Engineer: A lysine sits among glutamates on a helix of our target, the C-terminal domain of a probable glutathione S-transferase from Coccidioides immitis. What suits that surface?

The target sequence is: NPVARAHVRTICNIIACDVQPVTNLKIQKKVKALDGDPTVWSRDLATQGFGAVEKLLELSAGRFCVGDEITLADVCLVPAVWAAERVGMDLARFPITKRVFEEMLKEEAVQKAHWQKQEDTPE

The starting antibody Fv is: VH: QVQLVQSGAEVKKPGASVKVSCKASGYTFTNYVMHWVRQAPGQGLEWMGYIFVGIGYTSYHQNFKDRVTMTRDTSISTAYMELSRLRSDDTAVYYCARLSKRTTHSNAFDIWGQGTTVTVSS VL: DIVMSQSPSSLSASVGDRVTITCKSSQSIQYVGSGSNGLAWYQQKPGKSPKLLIYWASNRQSGVPDRFSGSGSGTDFTLTISSLQPEDFATYYCQQTLGGFTFGQGTKLEIK

In silico complex, binder last:
Amino acid sequence: NPVARAHVRTICNIIACDVQPVTNLKIQKKVKALDGDPTVWSRDLATQGFGAVEKLLELSAGRFCVGDEITLADVCLVPAVWAAERVGMDLARFPITKRVFEEMLKEEAVQKAHWQKQEDTPE
Amino acid sequence: QVQLVQSGAEVKKPGASVKVSCKASGYTFTNYVMHWVRQAPGQGLEWMGYIFVGIGYTSYHQNFKDRVTMTRDTSISTAYMELSRLRSDDTAVYYCARLSKRTTHSNAFDIWGQGTTVTVSS
Amino acid sequence: DIVMSQSPSSLSASVGDRVTITCKSSQSIQYVGSGSNGLAWYQQKPGKSPKLLIYWASNRQSGVPDRFSGSGSGTDFTLTISSLQPEDFATYYCQQTLGGFTFGQGTKLEIK
């Protein structure tokens, strides 16, 4: 379905091109060097990027980012949400993103990838 | 038989904390999400938050975010909810509830604990 | 939060009656892709914890009598009890399960 593929690519592009490059360590160092707060910087830009993602999800989301099947968009979304939450982005502002993220967390493979040492961690 | 058994009733003073336990049996505890819901006397159900038991990830409703902590001990299949800085309007029955693990779309709570009454009074 | 509003807040009915309880959400709780609705219904008797009746707006949970049925789509949902039995007098709650897990305020069903 070409429309679905376009949605997947667009969501991935926002995350990979608009959020991740402006919140990386190199940029954080520059923000600090300019007497700014790199956490506030990262939080604000992630919030803007996920605002765009949320609007796209209004058009495409079912159980997952695009319809009811896991796609590359979901694979891109999960680590980006984890990183955004670490800098204090309020995921509750993006209810569709939050719902899709939670659906992905139910997947056992995503849980193992999220916690790299899950098999070695004492219970 | 799948069940959730909660700790007993608590009486607390304002400003104190309470920690309610919820012991799971009859299923693989770490494969499920545990939710907490409270119900003030004569009132409806109020969702508080959840914990992904297997990985410890939590999410809390904004009304409780600064005062609630949800944890678990997987060695004894027990989830916990701790609410701090108690106020008189925190008087309620507190429930743990398991999120259904049915495939796709089923985000309903299929198993509930019996409830724990917490009374906050001077 | 998606606000869930139930109507009526209470009602009185007799054994054998057909009863309808409504639930409205402040925004659509229908999944775009599948068309399924993230809505559950619960029954709660005095002094007891809630019991799941209906999920996905219309699917009956295992062990729930077939006199209970759910319907609706988008923002407007109903729970119907086709012929009330003595054990059905309880409080009923709807819940959106799309995200945030908010409950309606409840509908108390009393014996007339």

Analyst: Every structure and binding outcome here comes from computational prediction, with nothing measured. Numbering is sequential along each chain. Each variant is compared with the parent sequence, meaning the best design so far. The starting Fv has no reliably modelled position on the target.

Engineer: Does heavy-chain H105G with light-chain V32I gain or lose affinity?

Analyst: It is predicted to lose affinity, so the parent stays. These mutations remove a CDR-H3 side chain and enlarge one in CDR-L1. Neither design docks convincingly, so contacts cannot explain the loss.

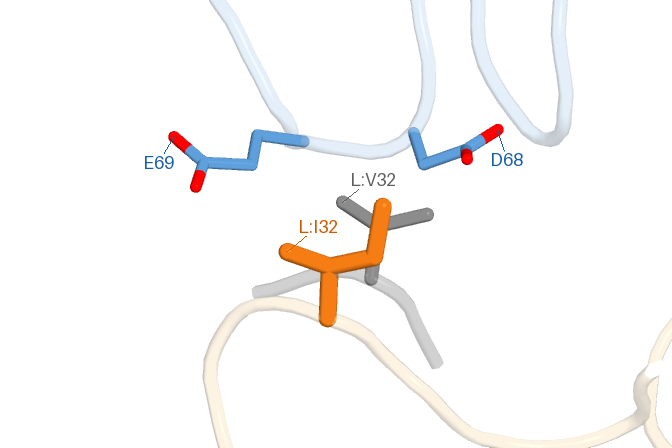
Light-chain V32I near target D68 and E69, parent overlaid on the variant's pose, with the old side chain gray, the new orange and target residues blue. Only one of the repeated predictions is pictured each time, with dashes for its possible hydrogen bonds; the description keeps to bonds found in a majority of the models.

Engineer: I need something at least as good as the parent sequence. Does light-chain V32P clear that bar?

Analyst: Yes, it is predicted to surpass it, and it becomes the parent. The proline only grazes target A61, which explains little. Because proline restricts the backbone, it may help by steadying CDR-L1.

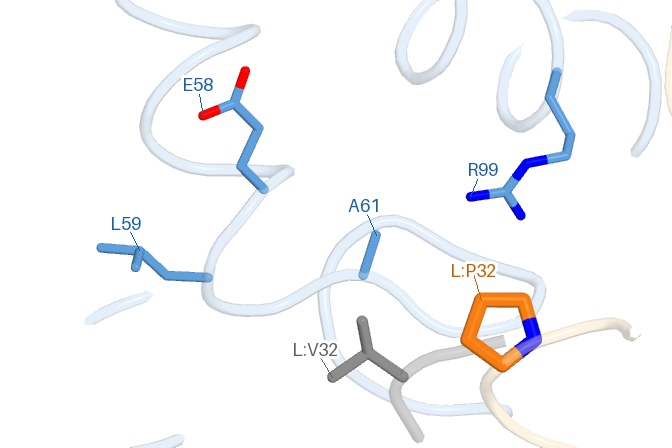
Light-chain V32P with target E58, L59, A61 and R99.

Engineer: Would heavy-chain F52L bind better or worse?

Analyst: Far worse, by prediction. The CDR-H2 phenylalanine rests against target L105 and K106, while the leucine variant has no dependable pose. Leucine is also hydrophobic, so that property alone seems insufficient here.

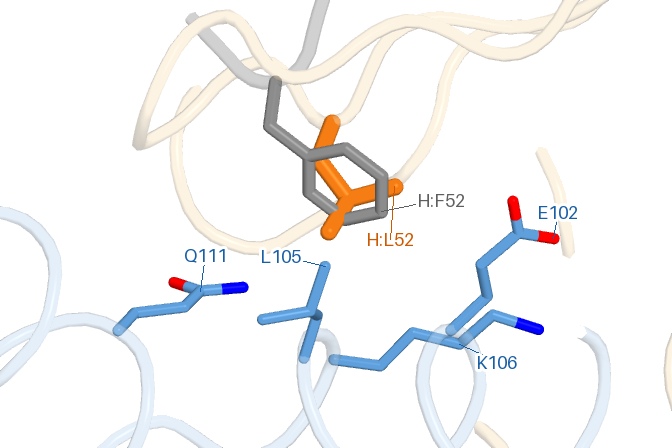
Heavy-chain F52L with target L105 and K106.

Engineer: Is binding stronger or weaker with heavy-chain F52I and light-chain S36K?

Analyst: Stronger in the prediction, and both carry forward. The isoleucine keeps the contact with target L105 but not K106, which heavy-chain V33 now meets. In CDR-L1, the lysine forms a salt bridge to target D68, where serine had no lasting contact. Heavy-chain Y57 also moves its hydrogen bond and packing from target E85 to E102. Neither mutation can take sole credit.

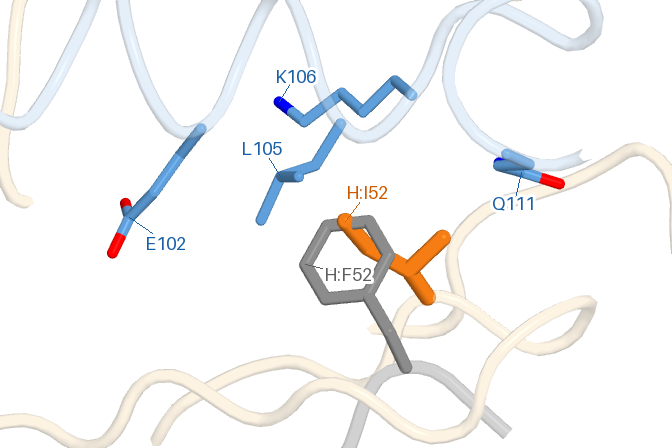
Heavy-chain F52I with target E102, L105 and K106.

Engineer: If we swap in heavy-chain N31S and light-chain G33Q, does the binder hold on differently?

Analyst: Yes, its predicted hold is far weaker, and its placement becomes uncertain. The CDR-H1 asparagine has no regular partner, whereas the CDR-L1 glycine makes a backbone-to-backbone hydrogen bond with target A61. That makes the glycine's replacement the likelier cause, though it is not isolated.

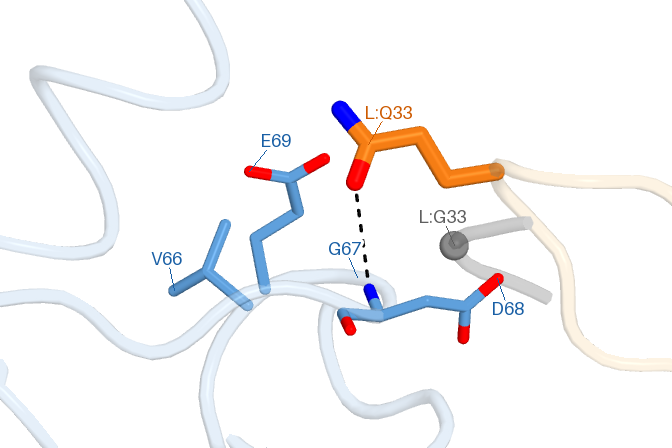
Light-chain G33Q near target G67 and D68, with the parent overlaid on the variant's pose.

Engineer: Can heavy-chain H105G with light-chain G33Q be regarded as beneficial?

Analyst: No, the pair is computed to be highly detrimental. In the parent, the histidine lies against target R63 and hydrogen bonds to it, while light-chain G33 bonds to target A61. Without a trustworthy pose for the variant, I cannot divide the blame.

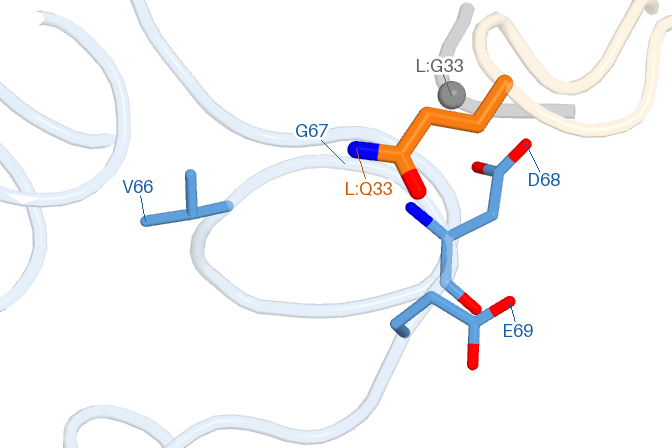
Light-chain G33Q near target V66 through E69, with the parent superimposed.

Engineer: Does heavy-chain V33I/H105G lose or gain affinity?

Analyst: It loses a great deal of predicted affinity and has no clear pose. The CDR-H1 valine sits against target K106, and isoleucine might crowd that spot, but the histidine that meets target R63 disappears at the same time.

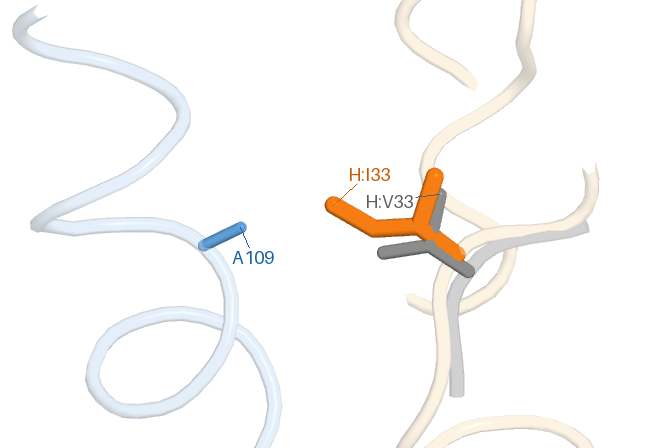
Heavy-chain V33I near target A109, with the parent superimposed.

Engineer: Does heavy-chain L99E/H105G with light-chain G99L at least match the parent sequence?

Analyst: Yes, it is predicted to surpass it by far, and all three carry forward. In CDR-H3, glutamate turns leucine's packing against target K106 into a salt bridge, despite the like charge of target E103 nearby. The new CDR-L3 leucine covers hydrophobic target P95 and I96, where glycine made no consistent contact. Heavy-chain G105 only brushes target R63, and light-chain L98 stops packing against target R99. The new contacts plausibly outweigh those losses, and the histidine is evidently dispensable in this combination.

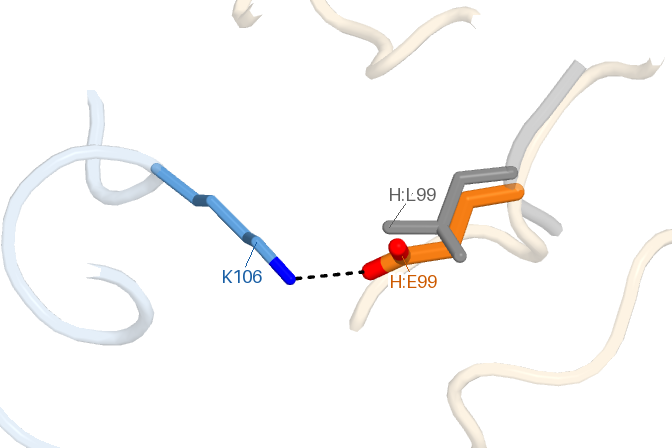
Heavy-chain L99E with target K106.

Engineer: Would light-chain L98F bind better or worse?

Analyst: Neither, as modelled binding is about the same, and the parent stays. This CDR-L3 position keeps its backbone hydrogen bond to target R99, and the ring adds packing there. Heavy-chain contacts also appear with target H114, Q116 and P122, without evident benefit.

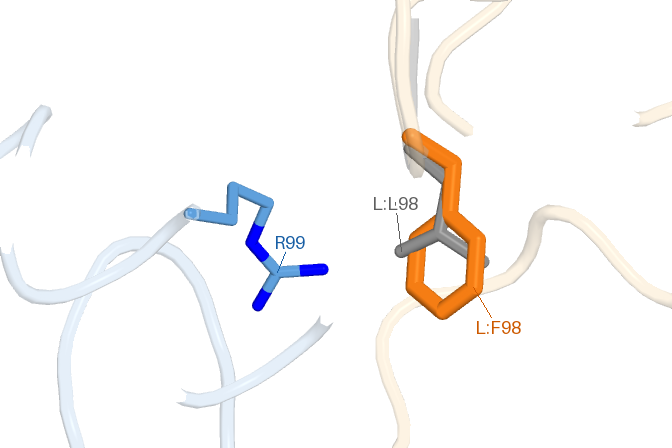
Light-chain L98F with target R99.

Engineer: Pick the word for heavy-chain N107D: stronger or weaker?

Analyst: Neither, since predicted binding is about equal, so it is not kept. The CDR-H3 asparagine hydrogen bonds to target E103. Aspartate instead forms a salt bridge with target K106 while placing negative charge beside E103, so attraction and repulsion may cancel.

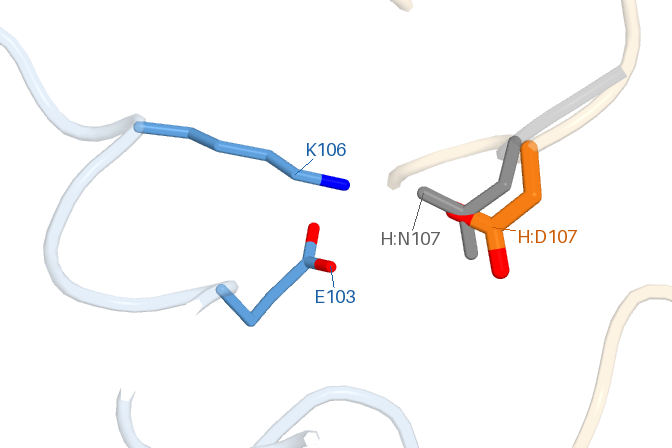
Heavy-chain N107D with target E103 and K106.

Engineer: Does combining heavy-chain N107D with light-chain G33Q change the hold?

Analyst: Yes, the computed hold is much weaker. The aspartate makes the same trade as before. The glutamine gives up glycine's bond to target A61, bonds to the backbone of target L59 and presses against S60 and G67. The pose shifts, and light-chain Y31 and P32 lose target R63 and E58, respectively. Since the aspartate alone is neutral, the glutamine appears responsible in this setting.

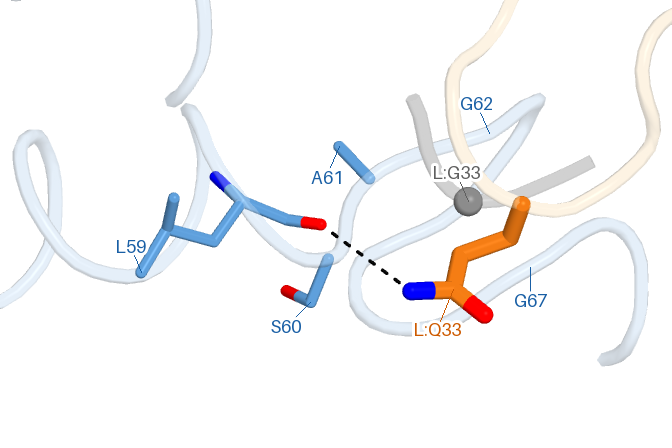
Light-chain G33Q with target L59, S60, A61 and G67.

Engineer: Is light-chain Y31F/G33Q/L98Y beneficial for engaging the target?

Analyst: No, it is predicted to be inconsequential, and the parent stays. Phenylalanine keeps tyrosine's contacts with target G62 and R99 but loses R63. Glutamine touches target S60 instead of bonding to A61, and light-chain Y98 retains the backbone bond to target R99. Light-chain P32 loses target E58 and A61, while the heavy chain gains contacts with target W82, W115 and E123. Those gains may compensate, so the glutamine's cost seems to depend on context.

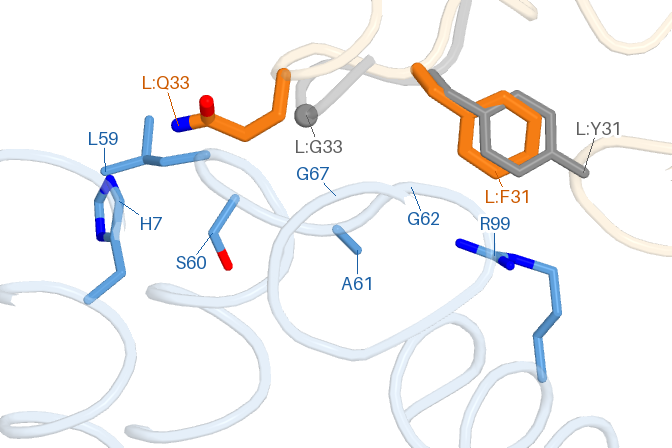
Light-chain Y31F/G33Q with target S60, A61, G62 and R99.

Engineer: Does heavy-chain N107D with light-chain G33K gain or lose affinity?

Analyst: Predicted affinity falls sharply. The aspartate again sits by target E103 and K106. The lysine preserves the backbone bond to target A61 and adds packing on S60 and A61, yet the pose shifts. Heavy-chain I52 loses target K106, and light-chain P32 loses target E58. Keeping that bond is therefore not enough, and glycine's small size or flexibility may matter too.

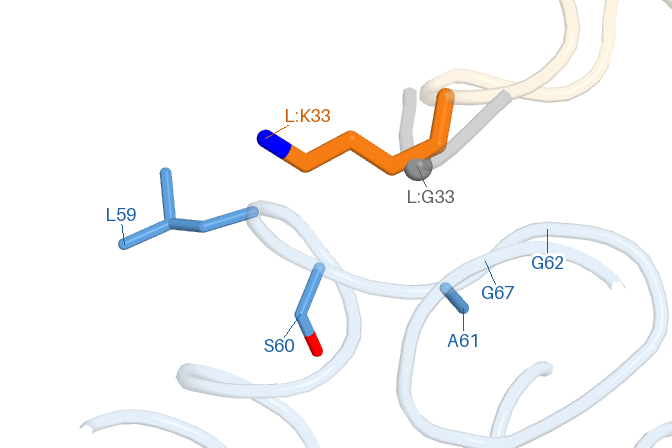
Light-chain G33K with target L59, S60 and A61.

Engineer: Is heavy-chain I52S/E99Y/N107R at least as good as the parent sequence?

Analyst: No, it is predicted to fall far short, with no settled pose. It replaces the isoleucine against target L105 and K106, the glutamate paired with target K106, and the asparagine bonded to target E103. Any of those losses could contribute.

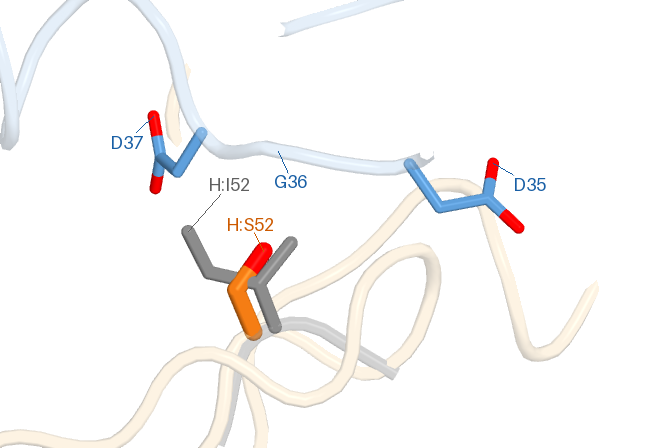
Heavy-chain I52S near target D35, G36 and D37, with the parent superimposed.

Engineer: Would heavy-chain R102D with light-chain P32I bind better or worse?

Analyst: About the same in the prediction, so neither is kept. The CDR-H3 arginine has a salt bridge to target E107 and a backbone bond to target R63, whose positive charge is also close. Aspartate makes no stable contact, perhaps shedding attraction and repulsion together. Isoleucine keeps proline's contact with target L59, exchanging packing on target E58 and A61 for a backbone bond to A61.

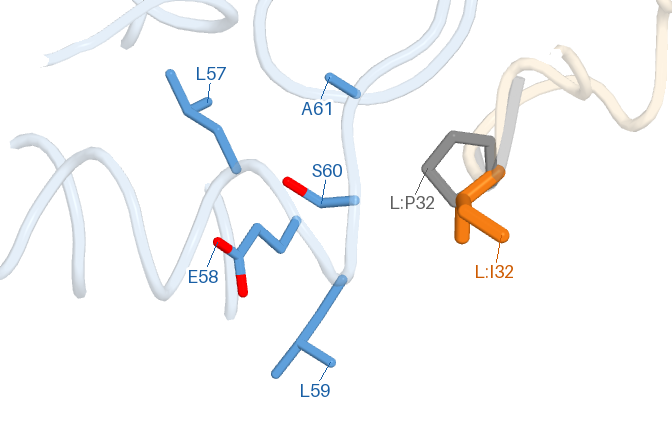
Light-chain P32I with target E58, L59 and A61.

Engineer: Is heavy-chain I55M/S59R with light-chain L98T stronger or weaker?

Analyst: Weaker, as modelled. In CDR-H2, methionine keeps isoleucine's contacts with target L105 and Q111 but exchanges W115 for H114. Serine's hydrogen bonds to target K98 and E102 give way to an arginine that pairs with E102 but brings positive charge against K98. Threonine retains the backbone bond to target R99. The repulsion or the lost tryptophan contact could explain the decline.

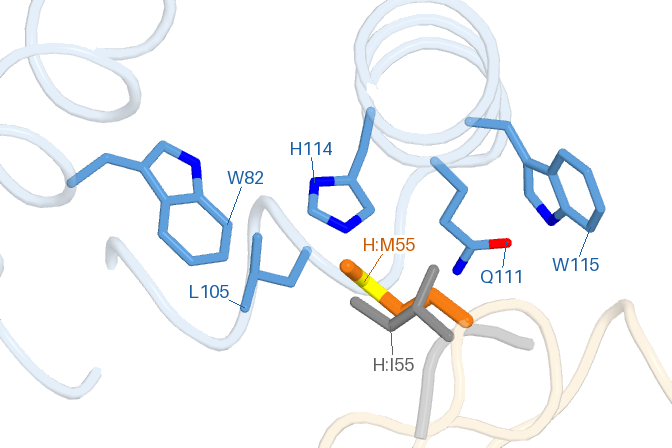
Heavy-chain I55M with target L105, Q111, H114 and W115.

Engineer: With heavy-chain Y57W and light-chain Y31D, does the binder hold on any differently?

Analyst: Yes, it is expected to hold less well. Tryptophan keeps tyrosine's hydrogen bond to target E102 and contacts with F101 and L105, and reaches W115, but heavy-chain S59 loses its bond to target E102. The aspartate trades ring packing on target R63 and R99 for a salt bridge to R99, close to negatively charged target D68. Either mutation could be costly.

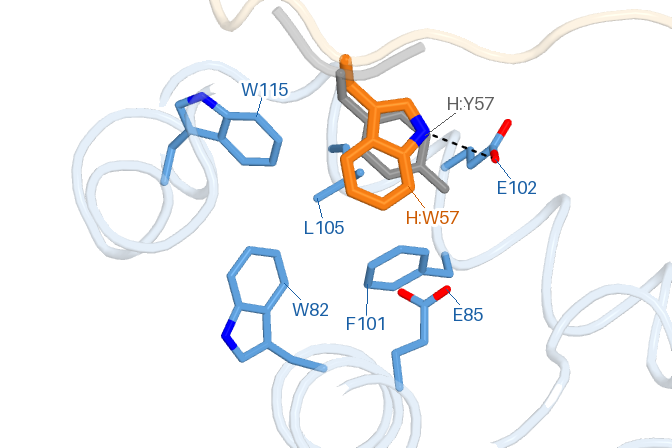
Heavy-chain Y57W with target F101, E102, L105 and W115.

Engineer: Which design comes out best overall?

Analyst: The one carrying heavy-chain F52I/L99E/H105G and light-chain V32P/S36K/G99L. It is predicted to bind far better than the start, with a confidently modelled interface.

Its sequence is: VH: QVQLVQSGAEVKKPGASVKVSCKASGYTFTNYVMHWVRQAPGQGLEWMGYIIVGIGYTSYHQNFKDRVTMTRDTSISTAYMELSRLRSDDTAVYYCARESKRTTGSNAFDIWGQGTTVTVSS VL: DIVMSQSPSSLSASVGDRVTITCKSSQSIQYPGSGKNGLAWYQQKPGKSPKLLIYWASNRQSGVPDRFSGSGSGTDFTLTISSLQPEDFATYYCQQTLLGFTFGQGTKLEIK

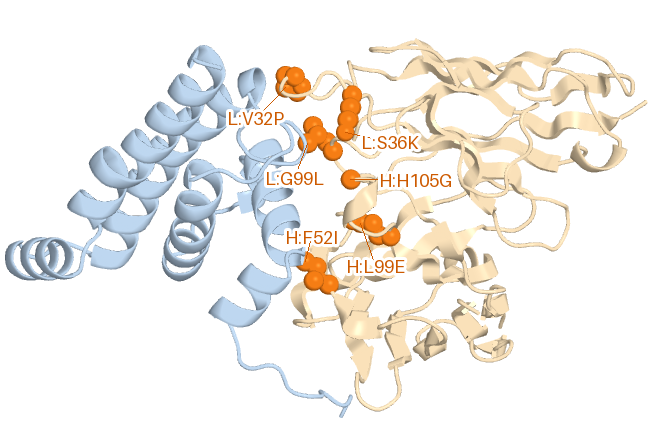
The final complex, with the target pale blue, the binder pale orange and side chains that differ from the start as orange spheres.

Engineer: What does this target want from a binder?

Analyst: The predictions favor surrounding that helical lysine, target K106, with packing from heavy-chain V33, Y50 and I52 and an acidic partner at heavy-chain 99. Next door, target L105 suits hydrophobic heavy-chain I52, I55 and Y57. Target E102 takes hydrogen bonds from the hydroxyl-bearing heavy-chain Y50, Y57 and S59.

On the light chain, they favor an aromatic ring at 31, proline over valine at 32, and glycine at 33 beside target A61. Light-chain K36 supplies a positive charge for target D68, and light-chain L99 a hydrophobic cover for target P95 and I96. Of the retained mutations, only the proline shows its benefit alone. Light-chain 98, which bonds through its backbone, tolerates aromatic replacements.

The predictions argue against leucine at heavy-chain 52 and, in most combinations, a long side chain at light-chain 33. They also suggest caution with new charges. Acidic and basic residues sit close together on this target, so a salt bridge to one often puts a like charge beside another.